Q: The target is the polymerase beta nucleotidyltransferase domain-containing protein from Halanaerobium.

Target sequence: MDQQIIDKINNIAKEYKFIQAVYLFGSQARDKADQNSDIDIAVLLEADYSEKSGEIKIKLYEEFIKEGLDNIDLVILNQASALLKYEVVKENYLIYKKNDFDAASYQSLMIRKYLDFEYYLKKNQQKFKERILNG

Starting minibinder sequence: SPDLEAIFSEETLEILAKASPDLARLVLTIRARMEEEGMDPDEAVDSALDELRSQGISYQEIINSLRDFLIKYPEFDRPLDKVARRAVIMVYRQ

A: Every structure and binding outcome discussed here is a computational prediction, not a measurement.

Q: Would you expect D81→L to help this binder engage the target?

A: No, it should hinder engagement severely. In the starting design, D81 on binder helix 6 forms a salt bridge with target K57 and a hydrogen bond with target Y61. Leucine's side chain can make neither, which probably explains why the mutant has no reliable docking position.

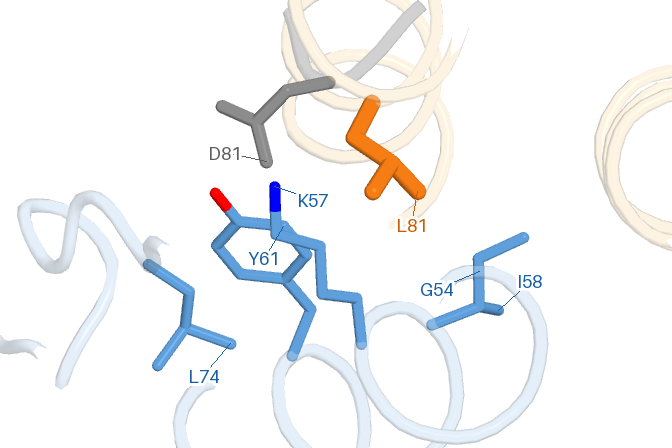
D81→L near target K57 and Y61, with the old side chain in gray, the new one in orange and target residues in blue. Dashes in these pictures mark polar contacts in a single prediction; the text follows the consensus of the predictions, so the two can differ.

Q: Is binding lost with D77→L?

A: No, predicted binding is gained, and this mutant becomes the incumbent. D77, also on helix 6, has a hydrogen bond to target S53 and a salt bridge to target K57. Leucine instead rests against target S53, K57 and Q79, while binder R85 adds packing with target I72. The new packing apparently outweighs the lost polar bonds.

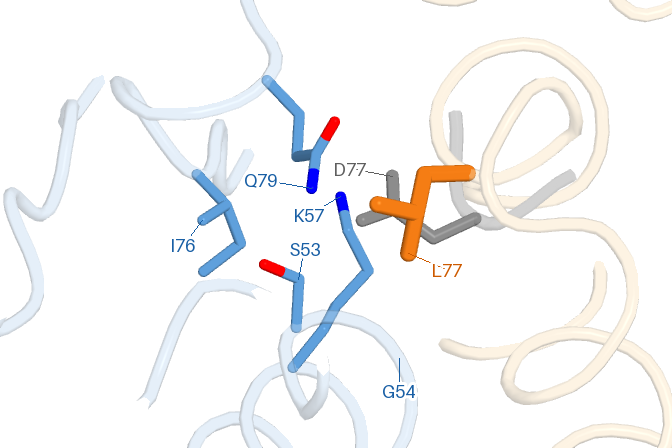
D77→L beside target S53, K57 and Q79.

Q: Does Y92→L represent an improvement in binding?

A: No, a predicted regression. Y92, near the end of helix 6, lies across target E62, I65 and K66. Leucine keeps the last two but no longer reaches E62, suggesting that a broad ring covers this stretch of target helix better.

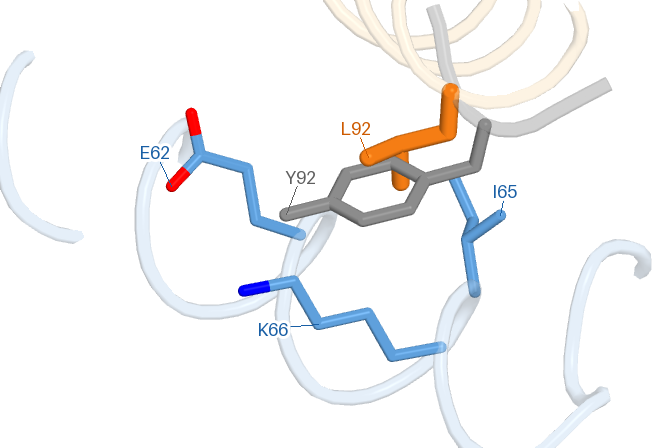
Y92→L against target E62, I65 and K66.

Q: How does R85→N affect the thermodynamic favourability of binding?

A: It is predicted to fall sharply. From helix 6, R85 forms a salt bridge with target D38, packs against target Y61 and I72, and hydrogen-bonds to the I72 backbone. With asparagine, no dependable complex emerges. A short, neutral side chain presumably cannot span those partners or complement the acid.

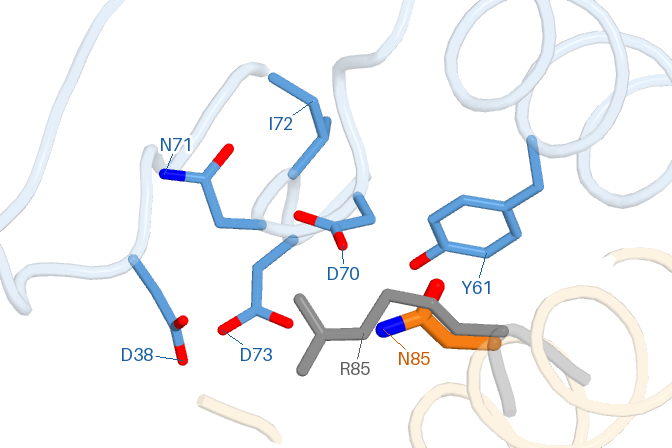
R85→N among target D38, Y61 and I72.

Q: T29→L together with Y92→L: keep or toss, binding-wise?

A: Toss; modelled binding worsens. Position 29, on binder helix 3, has no consistent target contact with either side chain. L92 again loses target E62, and binder R85 stops packing against target I72. Since Y92→L is unfavourable alone, it is the likely cause, and T29→L does not rescue it.

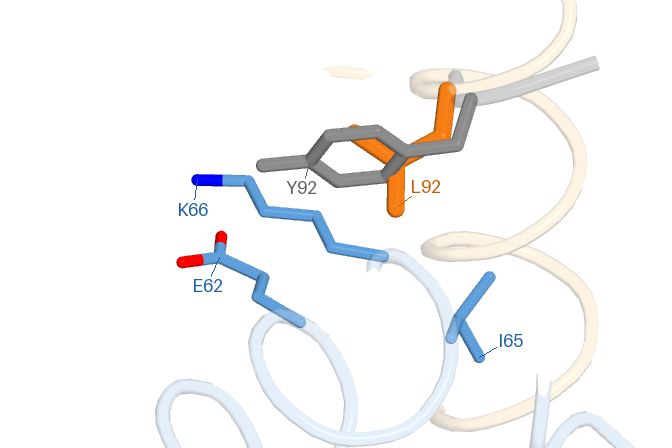
The Y92→L substitution of the double mutant, with target E62, I65 and K66.

Q: Would you expect D81→E with V88→R to help engagement?

A: No, the pair should hinder it greatly, and the binder cannot be placed with confidence. Glutamate keeps the charge of D81, but its extra length may spoil the bonds to target K57 and Y61. V88, on the same helix, nestles against target Y61, E62 and I65, where arginine may be too bulky. Neither substitution appears alone, so the blame cannot be divided.

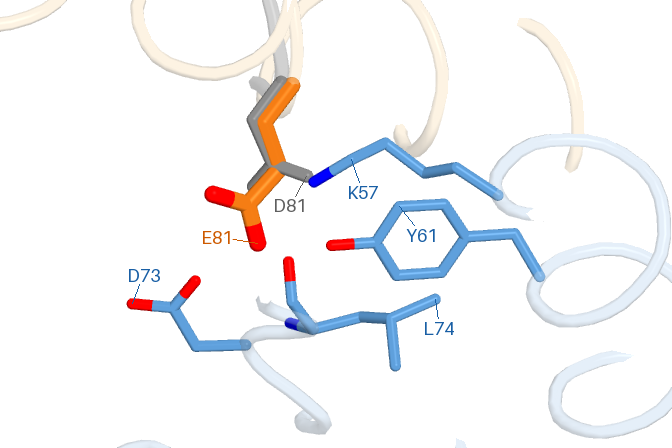
D81→E near target K57, Y61 and D73, with the mutant laid onto the incumbent's pose.

Q: Is binding lost with I89→A?

A: Yes, predicted binding declines steeply. I89 on helix 6 packs against target I65 and D70, whereas alanine only grazes I65. Binder R85 also loses its packing with target I72, though binder L77 gains a backbone hydrogen bond to target K57. The position seems to need more nonpolar bulk than a methyl group supplies.

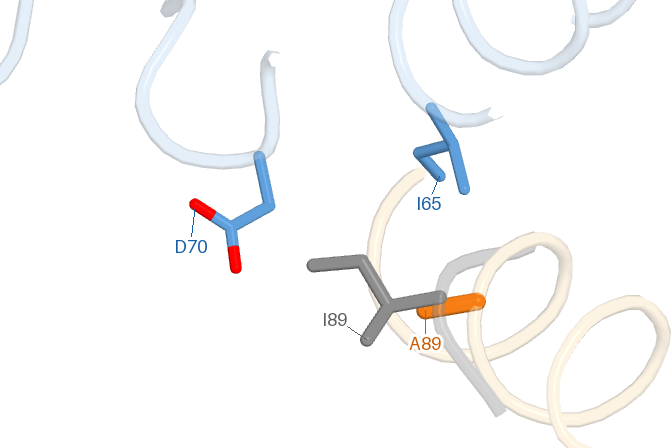
I89→A next to target I65 and D70.

Q: Is I63→L an improvement?

A: No, it is computed to be a step back. Both side chains reach from binder helix 5 to target I58, but in the mutant binder L70 loses touch with target G54. Different branching may shift how the helix sits, although the contacts give only a thin explanation.

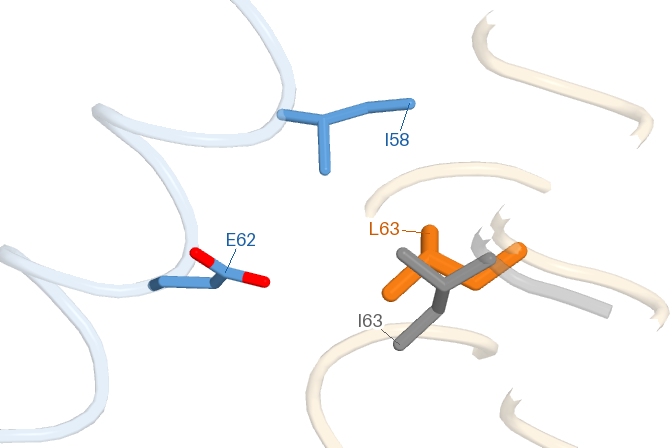
I63→L near target I58 and E62.

Q: What does L77→Y do to the favourability of binding?

A: It goes down in the prediction. Tyrosine meets the same target residues as leucine: S53, K57 and Q79. The losses are elsewhere, as binder I63, R67 and R85 stop packing against target I58, E55 and I72, respectively. Accommodating the larger ring may disturb the rest of the interface.

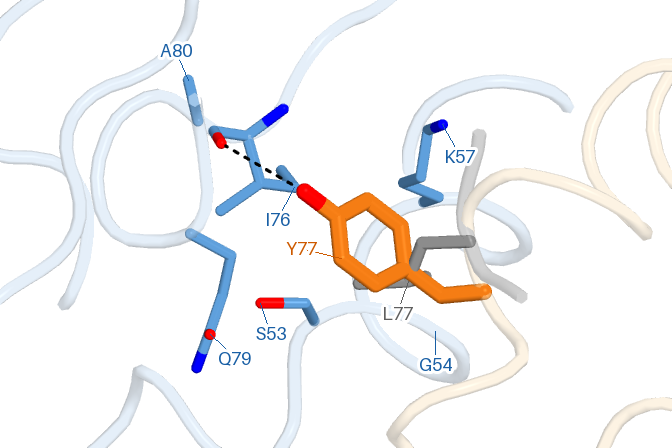
L77→Y beside target S53, K57 and Q79.

Q: R78→Y plus I89→R: keep or toss?

A: Toss; binding is expected to be far worse, with no convincing bound arrangement. R78 on helix 6 has no stable target contact in the incumbent, while I89 sits against target I65 and D70. Putting a charge against nonpolar I65 is a plausible cause, despite the nearby acid, but R78→Y may contribute too.

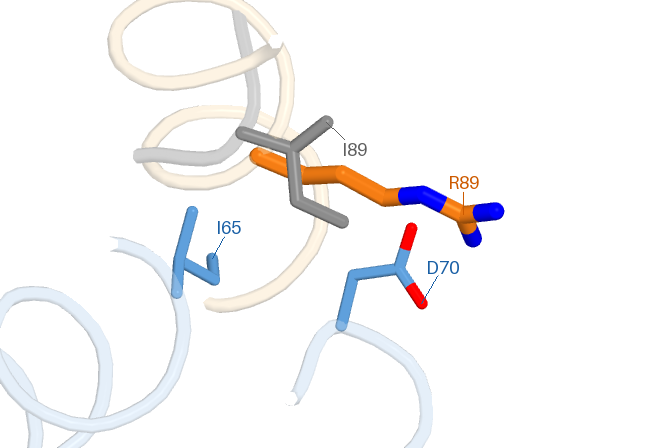
The I89→R substitution of the double mutant, with target I65 and D70.

Q: Would you expect L77→D with D81→S to help the binder engage?

A: Yes, it should help, and this becomes the incumbent. S81 hydrogen-bonds to target K57, Y61 and the backbone of L74, and it removes a negative charge from beside target D73. The restored D77 forms a salt bridge with target K57 and now bonds to the backbone of target I76. Binder P74 gains packing with target Q79, and binder R78 with target V75 and L84, while binder R67, L70 and R85 each lose some.

Because position 77 reverts, this mutant differs from the start only by D81→S, so serine accounts for the gain over the start. It probably works by preserving hydrogen bonding while relieving charge repulsion.

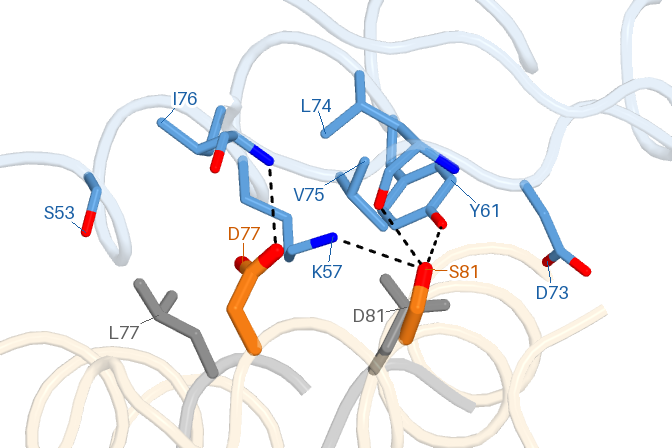
L77→D and D81→S among target K57, Y61, D73, L74 and I76.

Q: Is binding lost with R85→F?

A: Yes, it is predicted to decline drastically, leaving no trustworthy pose. In the incumbent, R85 pairs with target D38 and D73, leans on target Y61 and hydrogen-bonds to the backbone of target D70. Phenylalanine offers bulk without charge or a hydrogen-bond donor. Together with the asparagine result, this suggests that the acidic patch wants both reach and positive charge.

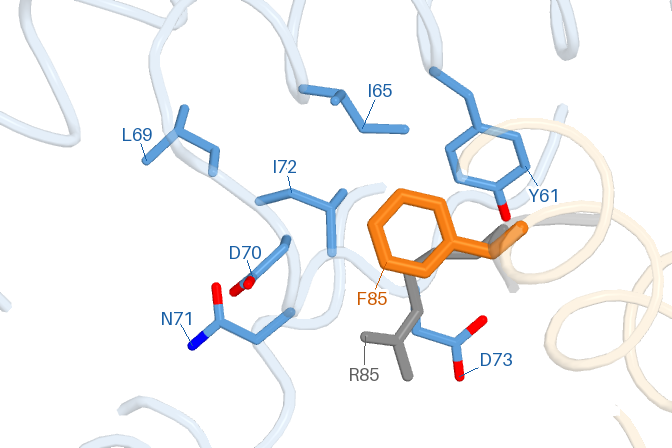
R85→F among target Y61, D70 and D73.

Q: Does I71→N represent an improvement in binding?

A: Yes, a predicted improvement, and it is carried forward. I71 on helix 5 only brushes target E51, G54 and E55. Asparagine packs against target E51 and K52 and hydrogen-bonds to the backbone of G54 and E55, so an amide seems better matched to this polar start of a target helix. Meanwhile, binder D77 gains contact with target V75, and target D73 trades its salt bridge with binder R85 for a hydrogen bond with binder S81.

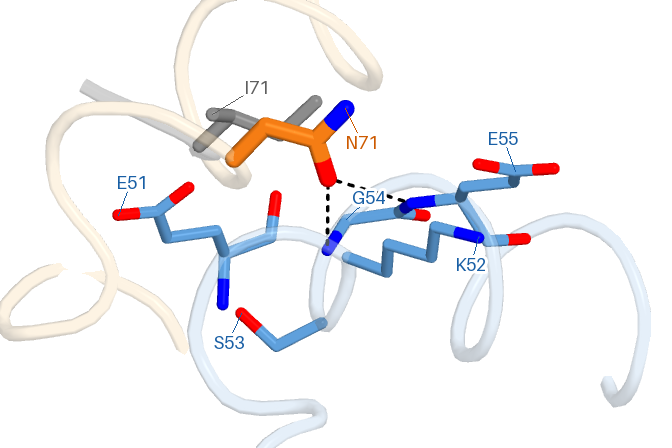
I71→N beside target E51, K52, G54 and E55.

Q: How is the favourability of binding affected by Y92→H?

A: It is essentially unaffected in the model, so tyrosine stays. Histidine holds on to target I65 but lets go of K66. Target D38 loses both a salt bridge with binder K82 and an unfavourable approach to binder D42. A smaller ring may suffice where leucine does not, although those two are compared with different incumbents.

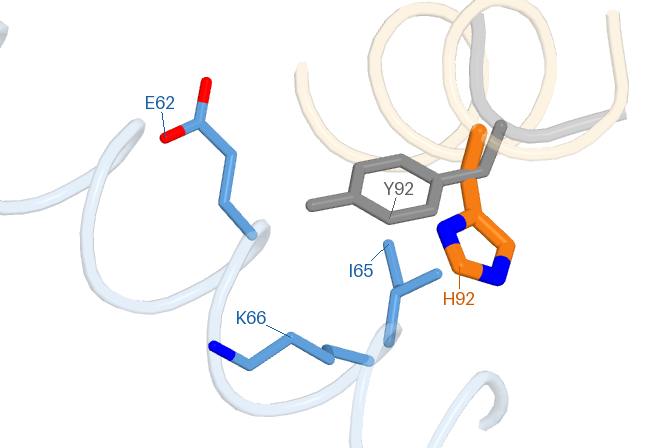
Y92→H against target E62, I65 and K66.

Q: P74→H: keep or toss?

A: Either; computed binding is about the same, and the incumbent retains proline. From the loop between binder helices 5 and 6, P74 touches target Q79. Histidine keeps that contact, packs against target S50 and hydrogen-bonds to its backbone. The added bond may do little more than replace one with water.

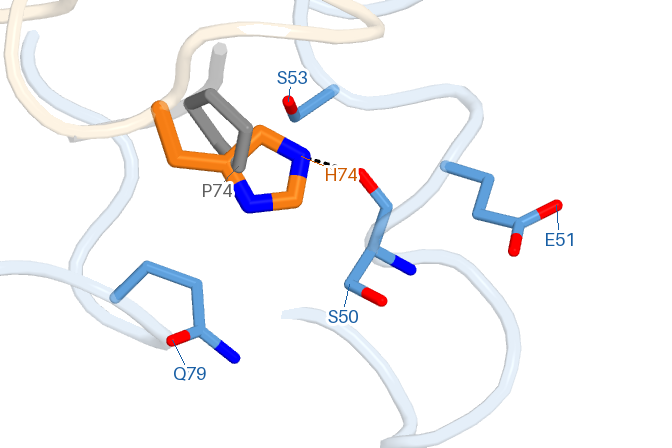
P74→H near target S50 and Q79.

Q: Would you expect L70→H to help engagement?

A: No, predicted engagement seems unaffected, and leucine remains. L70 on helix 5 contacts target K57 and makes a backbone hydrogen bond to target S53. Histidine bonds to S53 and lies against target S53, G54 and I76. Binder R85 regains its salt bridge with target D73, but binder N71 and D77 lose packing with target K52 and I76, respectively. These exchanges appear to cancel.

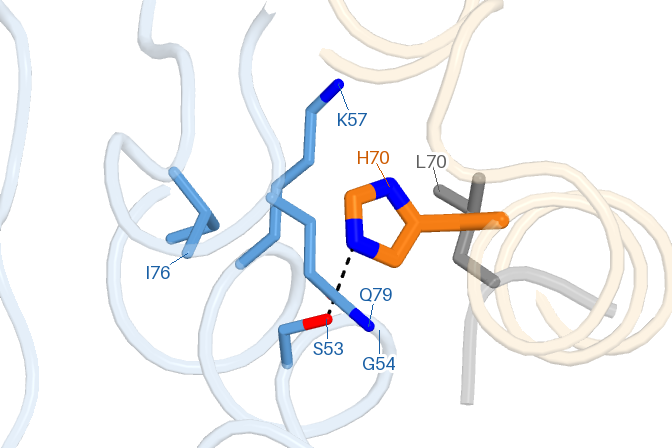
L70→H among target S53, G54, K57 and I76.

Q: Is binding lost with L70→Q?

A: No, it is predicted to be preserved, without displacing the incumbent. Glutamine gives up target K57, hydrogen-bonds to target S53 and packs against S53 and G54, with much the same shifts elsewhere as histidine. This position seems to accept both polar and nonpolar side chains.

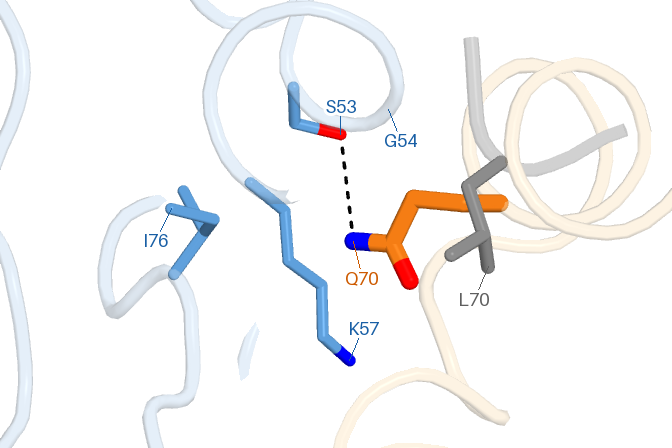
L70→Q among target S53, G54 and K57.

Q: Does D77→Y represent an improvement?

A: No, a large predicted regression. Tyrosine finds hydrogen bonds to target S53 and the backbone of G54, along with fresh packing, but gives up the salt bridge to target K57 and the bond to the I76 backbone. Binder L70 and N71 also lose contact with target K57 and K52, respectively. Lost charge is unlikely to be the whole story, since leucine does well here alongside D81. Ring size may hurt in both tyrosine mutants, and the charge may matter more once S81 leaves D77 as the only acid paired with target K57.

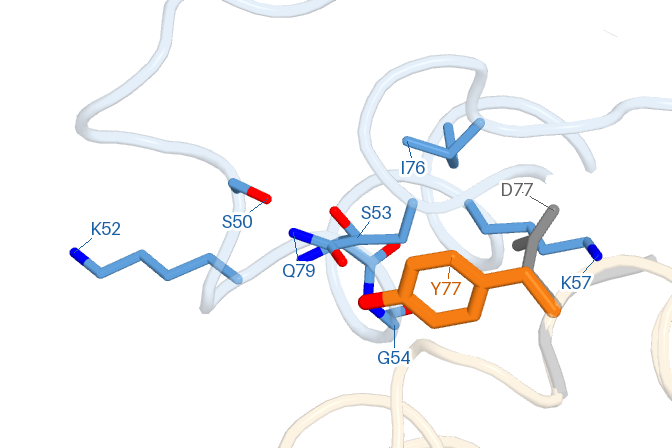
D77→Y among target S53, G54, K57, I76 and Q79.

Q: Which design comes out best overall?

A: The one carrying I71→N and D81→S. It is predicted to bind far better than the start, with a confidently modelled interface.

Final sequence: SPDLEAIFSEETLEILAKASPDLARLVLTIRARMEEEGMDPDEAVDSALDELRSQGISYQEIINSLRDFLNKYPEFDRPLSKVARRAVIMVYRQ

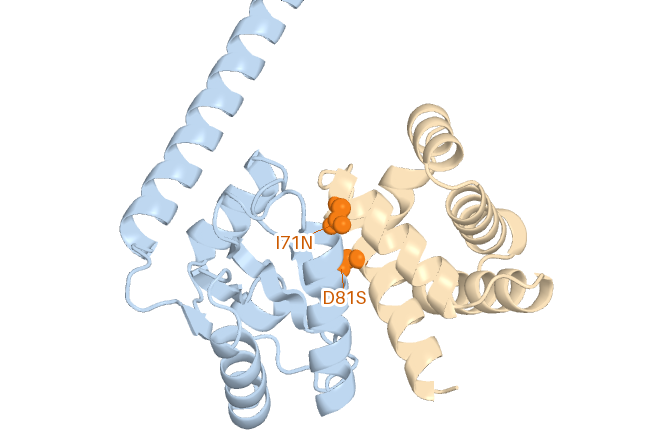
The whole final complex, with the target in pale blue, the binder in pale orange and the side chains from I71→N and D81→S as orange spheres.

Q: What does this target want from a binder?

A: The predictions favour an interface carried by binder helix 6. Its polar part does best with a small, neutral hydrogen-bonding serine at 81, an accompanying aspartate at 77 to pair with target K57, and arginine at 85 to reach target D38. Further along, they favour nonpolar cover for target I65, with valine at 88, isoleucine at 89 and a ring, tyrosine or histidine, at 92. On helix 5, they prefer isoleucine at 63 and an asparagine at 71 that bonds to the target backbone. Binder positions 70 and 74 tolerate the alternatives tried.

They argue against leucine at 81 or 92, tyrosine at 77, alanine at 89 and uncharged replacements at 85. Arginine at 88 or 89 is also suspect, though each appears only in a double mutant. Extra contacts alone do not ensure better predicted binding, especially when they displace well-matched ones.